A tyrosine on a helix of SecB, the bacterial protein-export chaperone, lies at the heart of the site where this 77-residue minibinder sits. Nothing here rests on measurement: structures and outcomes alike are predictions.

Target sequence: MAENQPQAEDHQVLLRTIYTKDLSYEAPNAPEIFREEWKPEVALQFDIKVNPLVENTFEVVLTLTITVKTGEKTAYLVELQQAGILSVKGFQEQELAPLFYVYAPSVLFPYARQTVTDLVVKGGFPQLVLQHIHFDQVYAQKVAEQQQASEASGGDTSAGKASGTPTPDAKASKLH

Starting binder: GKSFLEDVDYAEAHIIKGGVLFKLFDKNDKEVSSIRVELDPKNIPESPLPLSYEENAPIFLRVLRFMKKELEKKKAQ

Structure prediction before any mutation:
Amino acid sequence: MAENQPQAEDHQVLLRTIYTKDLSYEAPNAPEIFREEWKPEVALQFDIKVNPLVENTFEVVLTLTITVKTGEKTAYLVELQQAGILSVKGFQEQELAPLFYVYAPSVLFPYARQTVTDLVVKGGFPQLVLQHIHFDQVYAQKVAEQQQASEASGGDTSAGKASGTPTPDAKASKLH
Amino acid sequence: GKSFLEDVDYAEAHIIKGGVLFKLFDKNDKEVSSIRVELDPKNIPESPLPLSYEENAPIFLRVLRFMKKELEKKKAQ
């Protein structure tokens, strides 16, 4: 009896919801800070946490921590947890990290940016435009650092060869 | 396990209702896999930037390129 041909794998990524999980704002030197010359210095830090919920479904939380100073005085501090619920299907365990640490934060960040911008203006300060975050570059750097640590402890080495790619007409994008 | 990207050379992005369908092709133009990337419009609030299904495609393409690059690094080790 002839075997059926394998079906093509059906991978799915579904972003179910986006929400503000936590938000704090403090202007510790108000009202006096409003008399200071406005020379803002912005510090932005982020963190990403992944919480499994049910089968194949995860909460991804992007935490932004923002401190703005003028003249060595803190104008305001913001901490924002921007979250999304992500369902995935058809991926192996080792394939999930880029979905959590690159894809989800890249989608969440525009929402987080808007929330911060609105909050700062409501706080009486000039508009803040957060710099873009290249989550793919940050994650790639962390992976490279982990590989260097693994190689120091006894990593493997294998030869590989990159190959050329065809150029079709449609909405094709090379992945090399 | 074997990565779904193992033999993939390029992707085509097709806009569908609810998201983007990526069709994945080998170097011989044979479709070897697909990925649906979807948003639930009932639960995704309006973005200050237009975060439409079409704009989600460039974000996910960067993820696919990253995953393929990491796969190629492991094969070269």

That tyrosine is target Y103, surrounded by N56, I59, F60 and V63 of the binder's helix. The binder's third strand pairs with target H11 to L15, and its first strand with the target's tail. Each mutant is compared with the incumbent, the best design so far, and all substitutions are in the binder.

## E38->L and L39->V

Does predicted binding go down after E38->L and L39->V in the third strand?

No, it goes up instead, and this mutant becomes the incumbent. Position 38 trades a hydrogen bond to target Q12 for packing against Q12 and L14, keeping its backbone pairing. Position 39 still touches target L15. The added nonpolar contact may help, but neither substitution is tested alone.

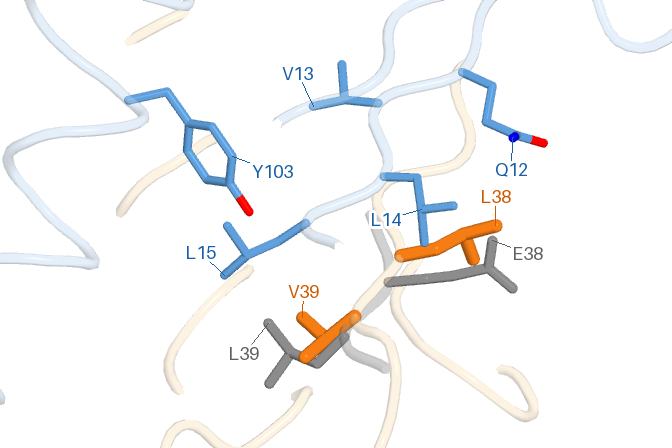
E38->L and L39->V, with old side chains gray, new ones orange, and target Q12, L14 and L15 blue. In every panel, a dashed line is a polar contact in that particular model; the description keeps to bonds found in a majority of the models.

## R36->Q and L51->Y

Is the mutant with R36->Q and L51->Y a predicted improvement or a regression?

Neither; it performs on par and is set aside. On the third strand, glutamine swaps arginine's contact with target E9 for a hydrogen bond to Q12. The loop tyrosine loses leucine's packing against target V107 and Y111, so gains and losses may cancel.

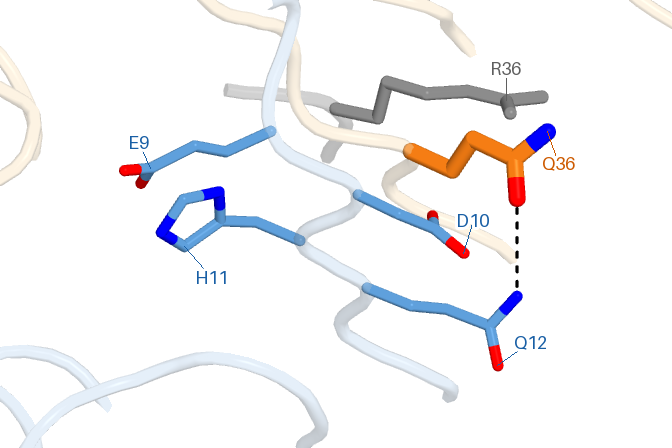
R36->Q beside target E9 and Q12.

## F66->L and K68->I

After F66->L and K68->I in the helix, is the binder expected to bind more or less avidly?

Apparently neither, so the incumbent stays. Position 66 keeps touching target A140 but exchanges P98 and Y139 for V102 and D136. Isoleucine reaches target L175 and H176, where lysine has no lasting contact, yet the pair brings no net benefit.

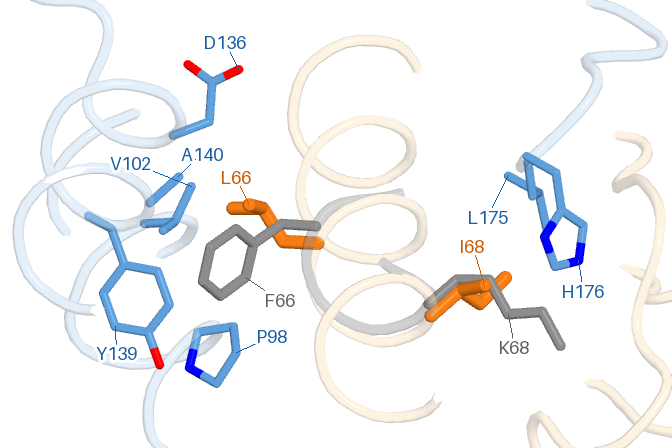
F66->L and K68->I with target P98, V102, Y139 and L175.

## L21->F and R36->Y

Do L21->F and R36->Y lower predicted binding?

No, it stays level, and neither is kept. Position 21, on the second strand, stays clear of the target with either residue. Tyrosine 36 leans on target D10 and Q12 instead of E9, while its backbone bonds to H11 and V13 persist.

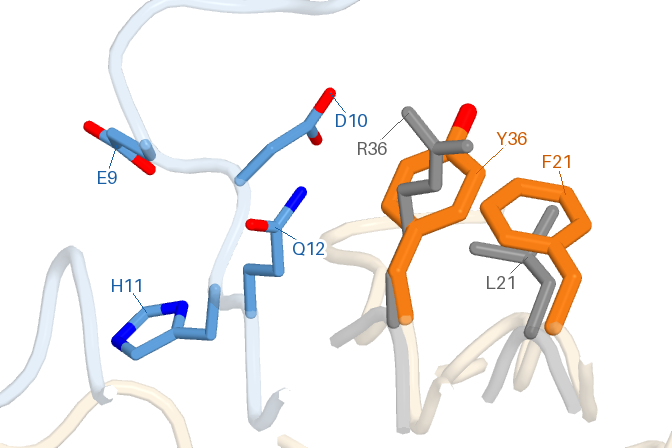
R36->Y and L21->F with target E9 to Q12.

## R36->Y and L49->A

Does pairing R36->Y with L49->A improve or worsen computed binding?

Neither; the incumbent is matched and remains. Tyrosine now also reaches target N4, Q5 and P6, while binder S34 loses its pairing with target H11. In the loop, alanine touches target P110 just as leucine does, suggesting that bulk at 49 is dispensable.

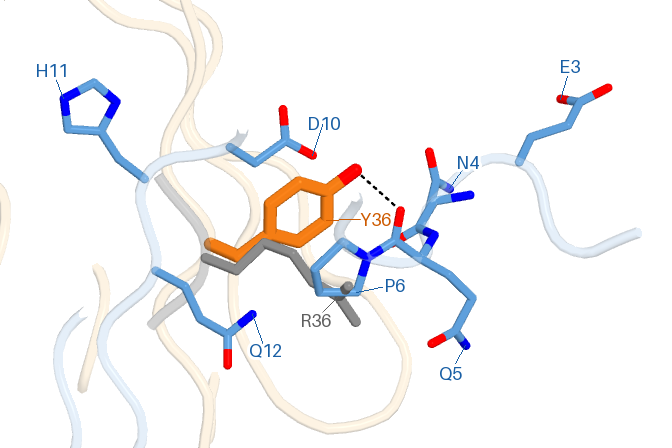
R36->Y with target N4, Q5, P6, D10 and Q12.

## F66->G and K69->E

With F66->G and K69->E in the helix, is modelled binding more or less avid?

It looks unchanged, and the mutant is dropped. Glycine gives up the ring's packing against target P98, Y139 and A140, while position 69 stays off the interface. A new salt bridge from binder R62 to target D136 may compensate.

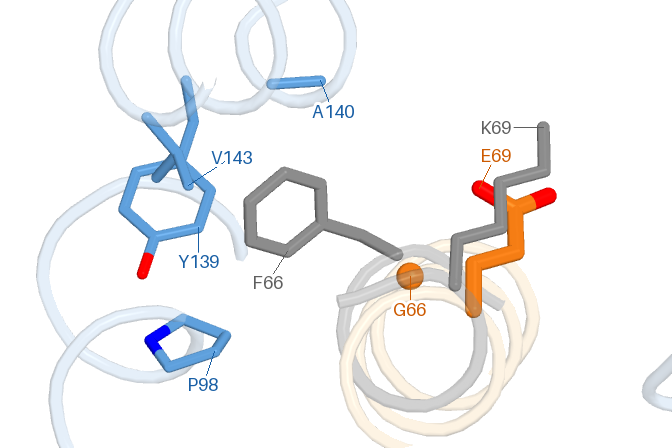
F66->G and K69->E with target P98, Y139 and A140.

## V32->A and M67->W

Does predicted binding fall after V32->A and M67->W?

Yes, it falls, and the incumbent holds. On the helix, tryptophan keeps methionine's contacts with target E95 and P98, adding F91, L99 and a hydrogen bond to the E95 backbone. On the third strand, alanine loses a glancing contact with target D10. These contacts do not explain the decline.

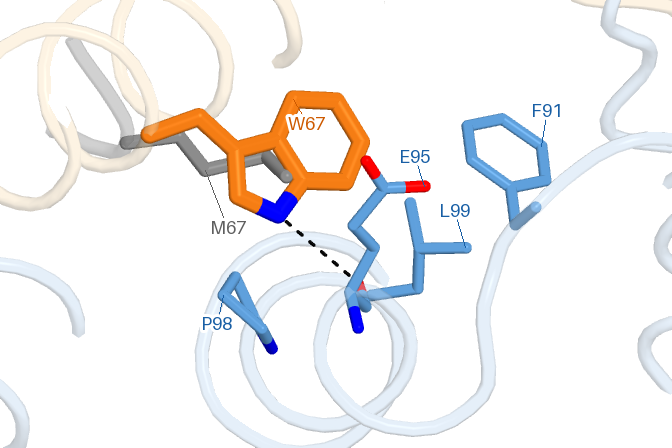
M67->W with target F91, E95, P98 and L99.

## A13->G and F66->W

Is the mutant with A13->G and F66->W an improvement or a regression?

A predicted regression, so it is discarded. Glycine forms a backbone bond with target A170, and tryptophan keeps target P98 and Y139 while exchanging A140 for V143. Glycine may loosen the first strand, or the larger ring may fit poorly.

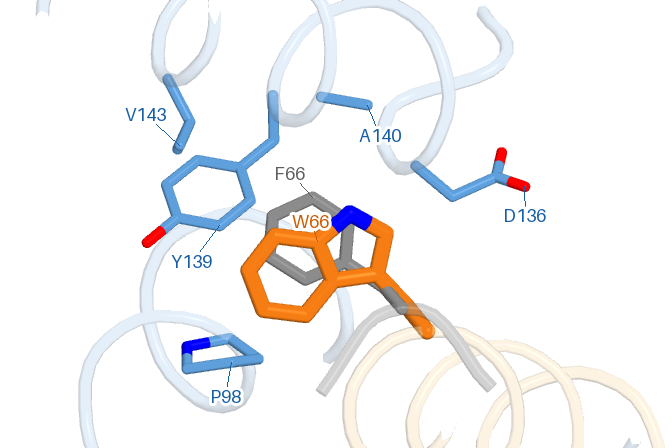
F66->W with target P98, Y139, A140 and V143.

## S34->H and L49->I

After S34->H and L49->I, does the binder hold the target more or less avidly?

Apparently neither; computed binding is unchanged, as is the incumbent. On the third strand, histidine rests against target D10 and hydrogen-bonds to it through the side chain, where serine uses its backbone. Isoleucine preserves the loop's contact with target P110.

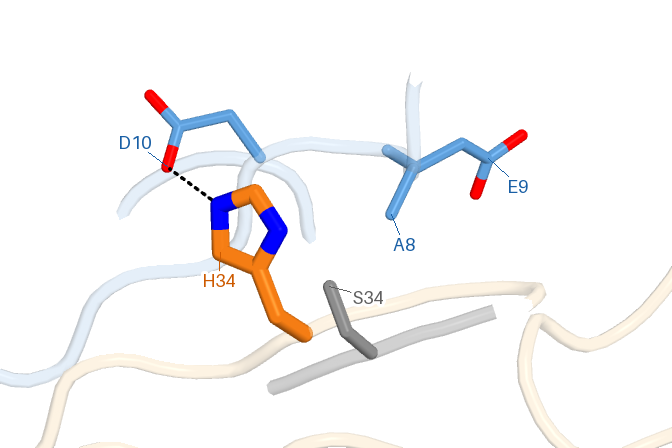
S34->H beside target A8, E9 and D10.

## F4->Y and R62->F

Is binding expected to drop with F4->Y and R62->F?

Yes, it drops, and neither is retained. Tyrosine, in the opening loop, keeps phenylalanine's place against target H11, F91 and E95. On the helix, phenylalanine presses on target D136, which arginine only grazes. Burying a hydroxyl could be costly, as could replacing a positive charge with a nonpolar ring beside an acid.

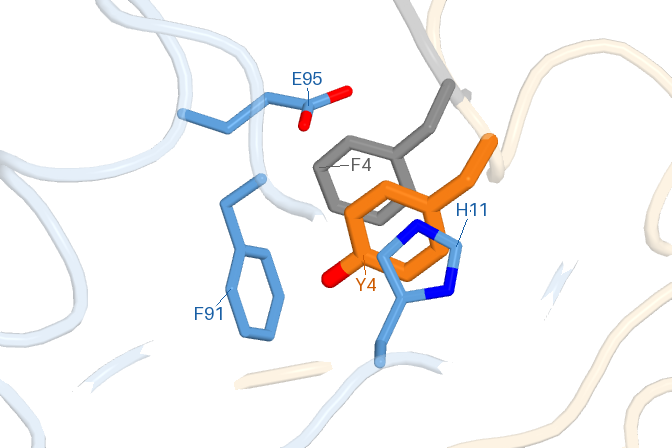
F4->Y with target H11, F91 and E95.

## F4->H and I44->V

Do F4->H and I44->V bring an improvement or a regression?

A regression in predicted binding, so the incumbent stays. Histidine leaves target H11, F91 and E95 for E9. Loop position 44 adds target L15 and T17 to I18, but the binder shifts, and its residues 47 to 49 lose target P110, Y111 and Q114. Phenylalanine 4 may be an anchor, though its role is not isolated.

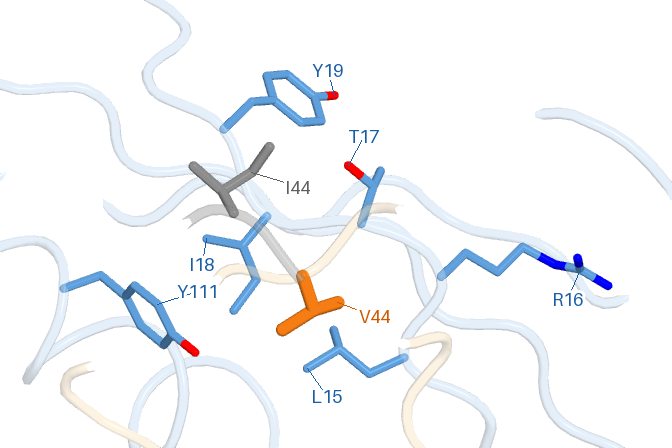
I44->V with target L15, T17 and I18.

## Y10->F and M67->E

After Y10->F and M67->E, is the binder predicted to bind more or less avidly?

Far less avidly, it seems, and the mutant is rejected. It cannot be placed reliably on the target, so its contacts are unknown. In the incumbent, first-strand Y10 makes no stable contact, whereas M67 lies against target E95 and P98. Glutamate there would plausibly repel E95 and sacrifice nonpolar packing.

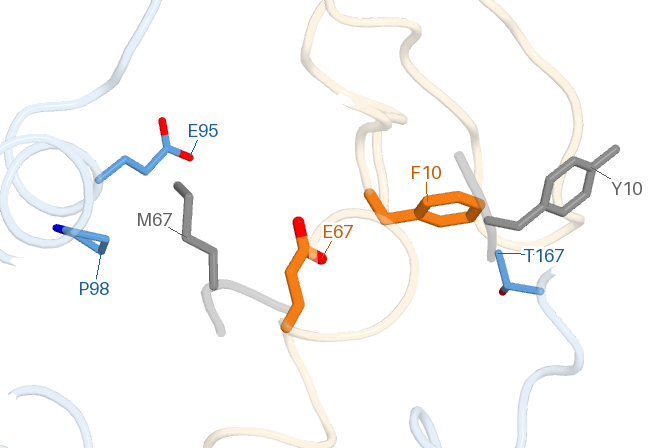
M67->E and Y10->F laid onto the incumbent's pose, with target E95, P98 and T167.

## K30->N and P48->R

Does predicted binding go down after the loop substitutions K30->N and P48->R?

No, it rises, making this the new incumbent. Neither new residue settles against the target, and proline's contact with target Q114 disappears. Elsewhere, binder N43 and I44 engage target R16, and binder P50 meets target Y111. The benefit may be indirect, through a rearranged loop.

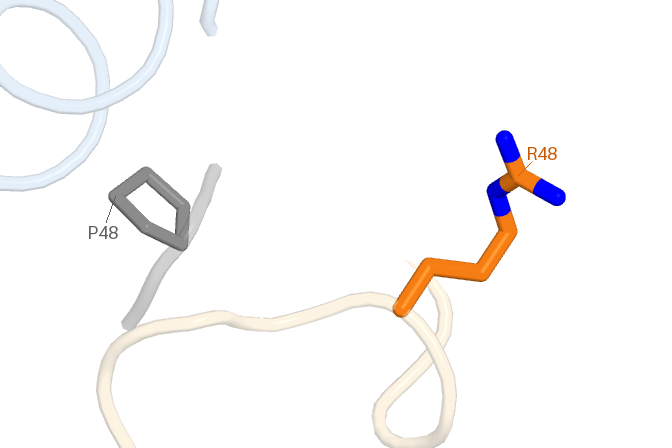
P48->R with the old binder laid onto the new pose and no target residue near enough to draw.

## P50->L and L51->V

Is the mutant with P50->L and L51->V an improvement or a regression?

A predicted improvement, and it takes over as incumbent. Where proline touches only target Y111, leucine spans P110, Y111 and Q114, and its backbone hydrogen-bonds to Y111. Position 51, disengaged in the previous incumbent, now meets target V107 and P110. Aliphatic side chains appear to suit this largely nonpolar patch, and replacing proline frees a backbone amide.

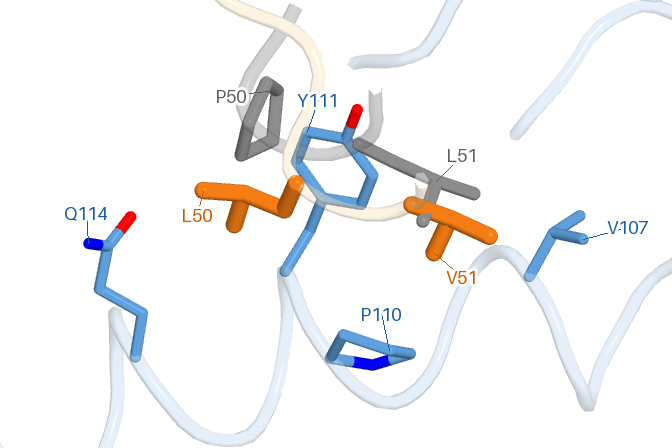
P50->L and L51->V with target V107, P110, Y111 and Q114.

## R36->E and D40->W

With R36->E and D40->W, is computed binding more or less avid?

Less avid, it seems, so neither is adopted. Glutamate keeps the strand pairing and adds a hydrogen bond to target Q12. In the loop, tryptophan loses aspartate's contact with target R16, and binder N43 lets go of target R16 and T17. Removing an acid beside that arginine may contribute.

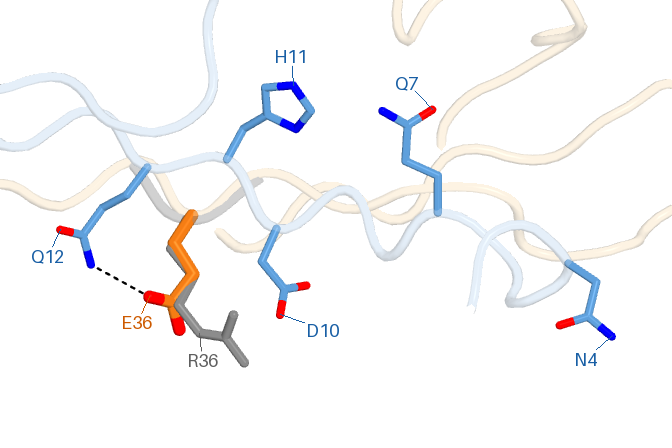
R36->E with target D10, H11 and Q12.

## What SecB asks of a binder

The best design carries K30->N, E38->L, L39->V, P48->R, P50->L and L51->V. It is predicted to bind far better than the start, with a confidently modelled interface.

Final binder: GKSFLEDVDYAEAHIIKGGVLFKLFDKNDNEVSSIRVLVDPKNIPESRLLVSYEENAPIFLRVLRFMKKELEKKKAQ

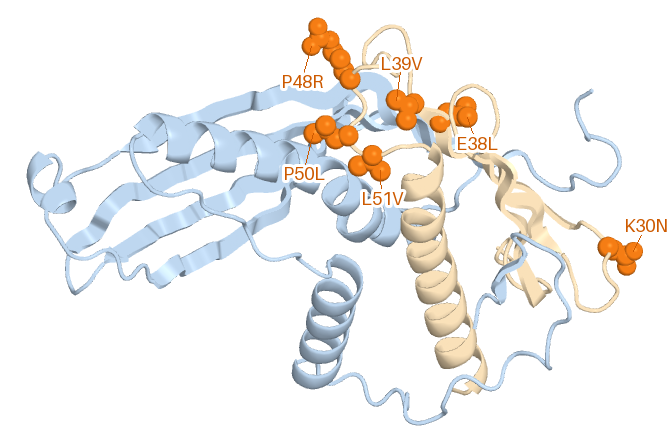
The final complex, with the target pale blue, the binder pale orange and side chains that differ from the start as orange spheres.

The predictions favor backbone pairing along two target segments: binder 36, 38 and 40 with target H11 to L15, and binder 11 and 13 with the tail. Around target Y103, the design keeps a hydrogen-bonding asparagine at 56 and nonpolar residues at 59, 60 and 63, although no mutant tests them.

Because substitutions come in pairs, preferences at single positions are inferences. The predictions favor aliphatic residues at binder 38 and 39, beside target L14 and L15, and at 50 and 51, against target V107, P110 and Y111. Binder positions 34 and 49 tolerate change, 36 accepts glutamine or tyrosine, and 66 can shrink.

They also favor keeping binder F4, D40 and M67. What they suggest avoiding is a more polar ring at 4, tryptophan at 40, 66 or 67, and above all an acid at 67, next to target E95.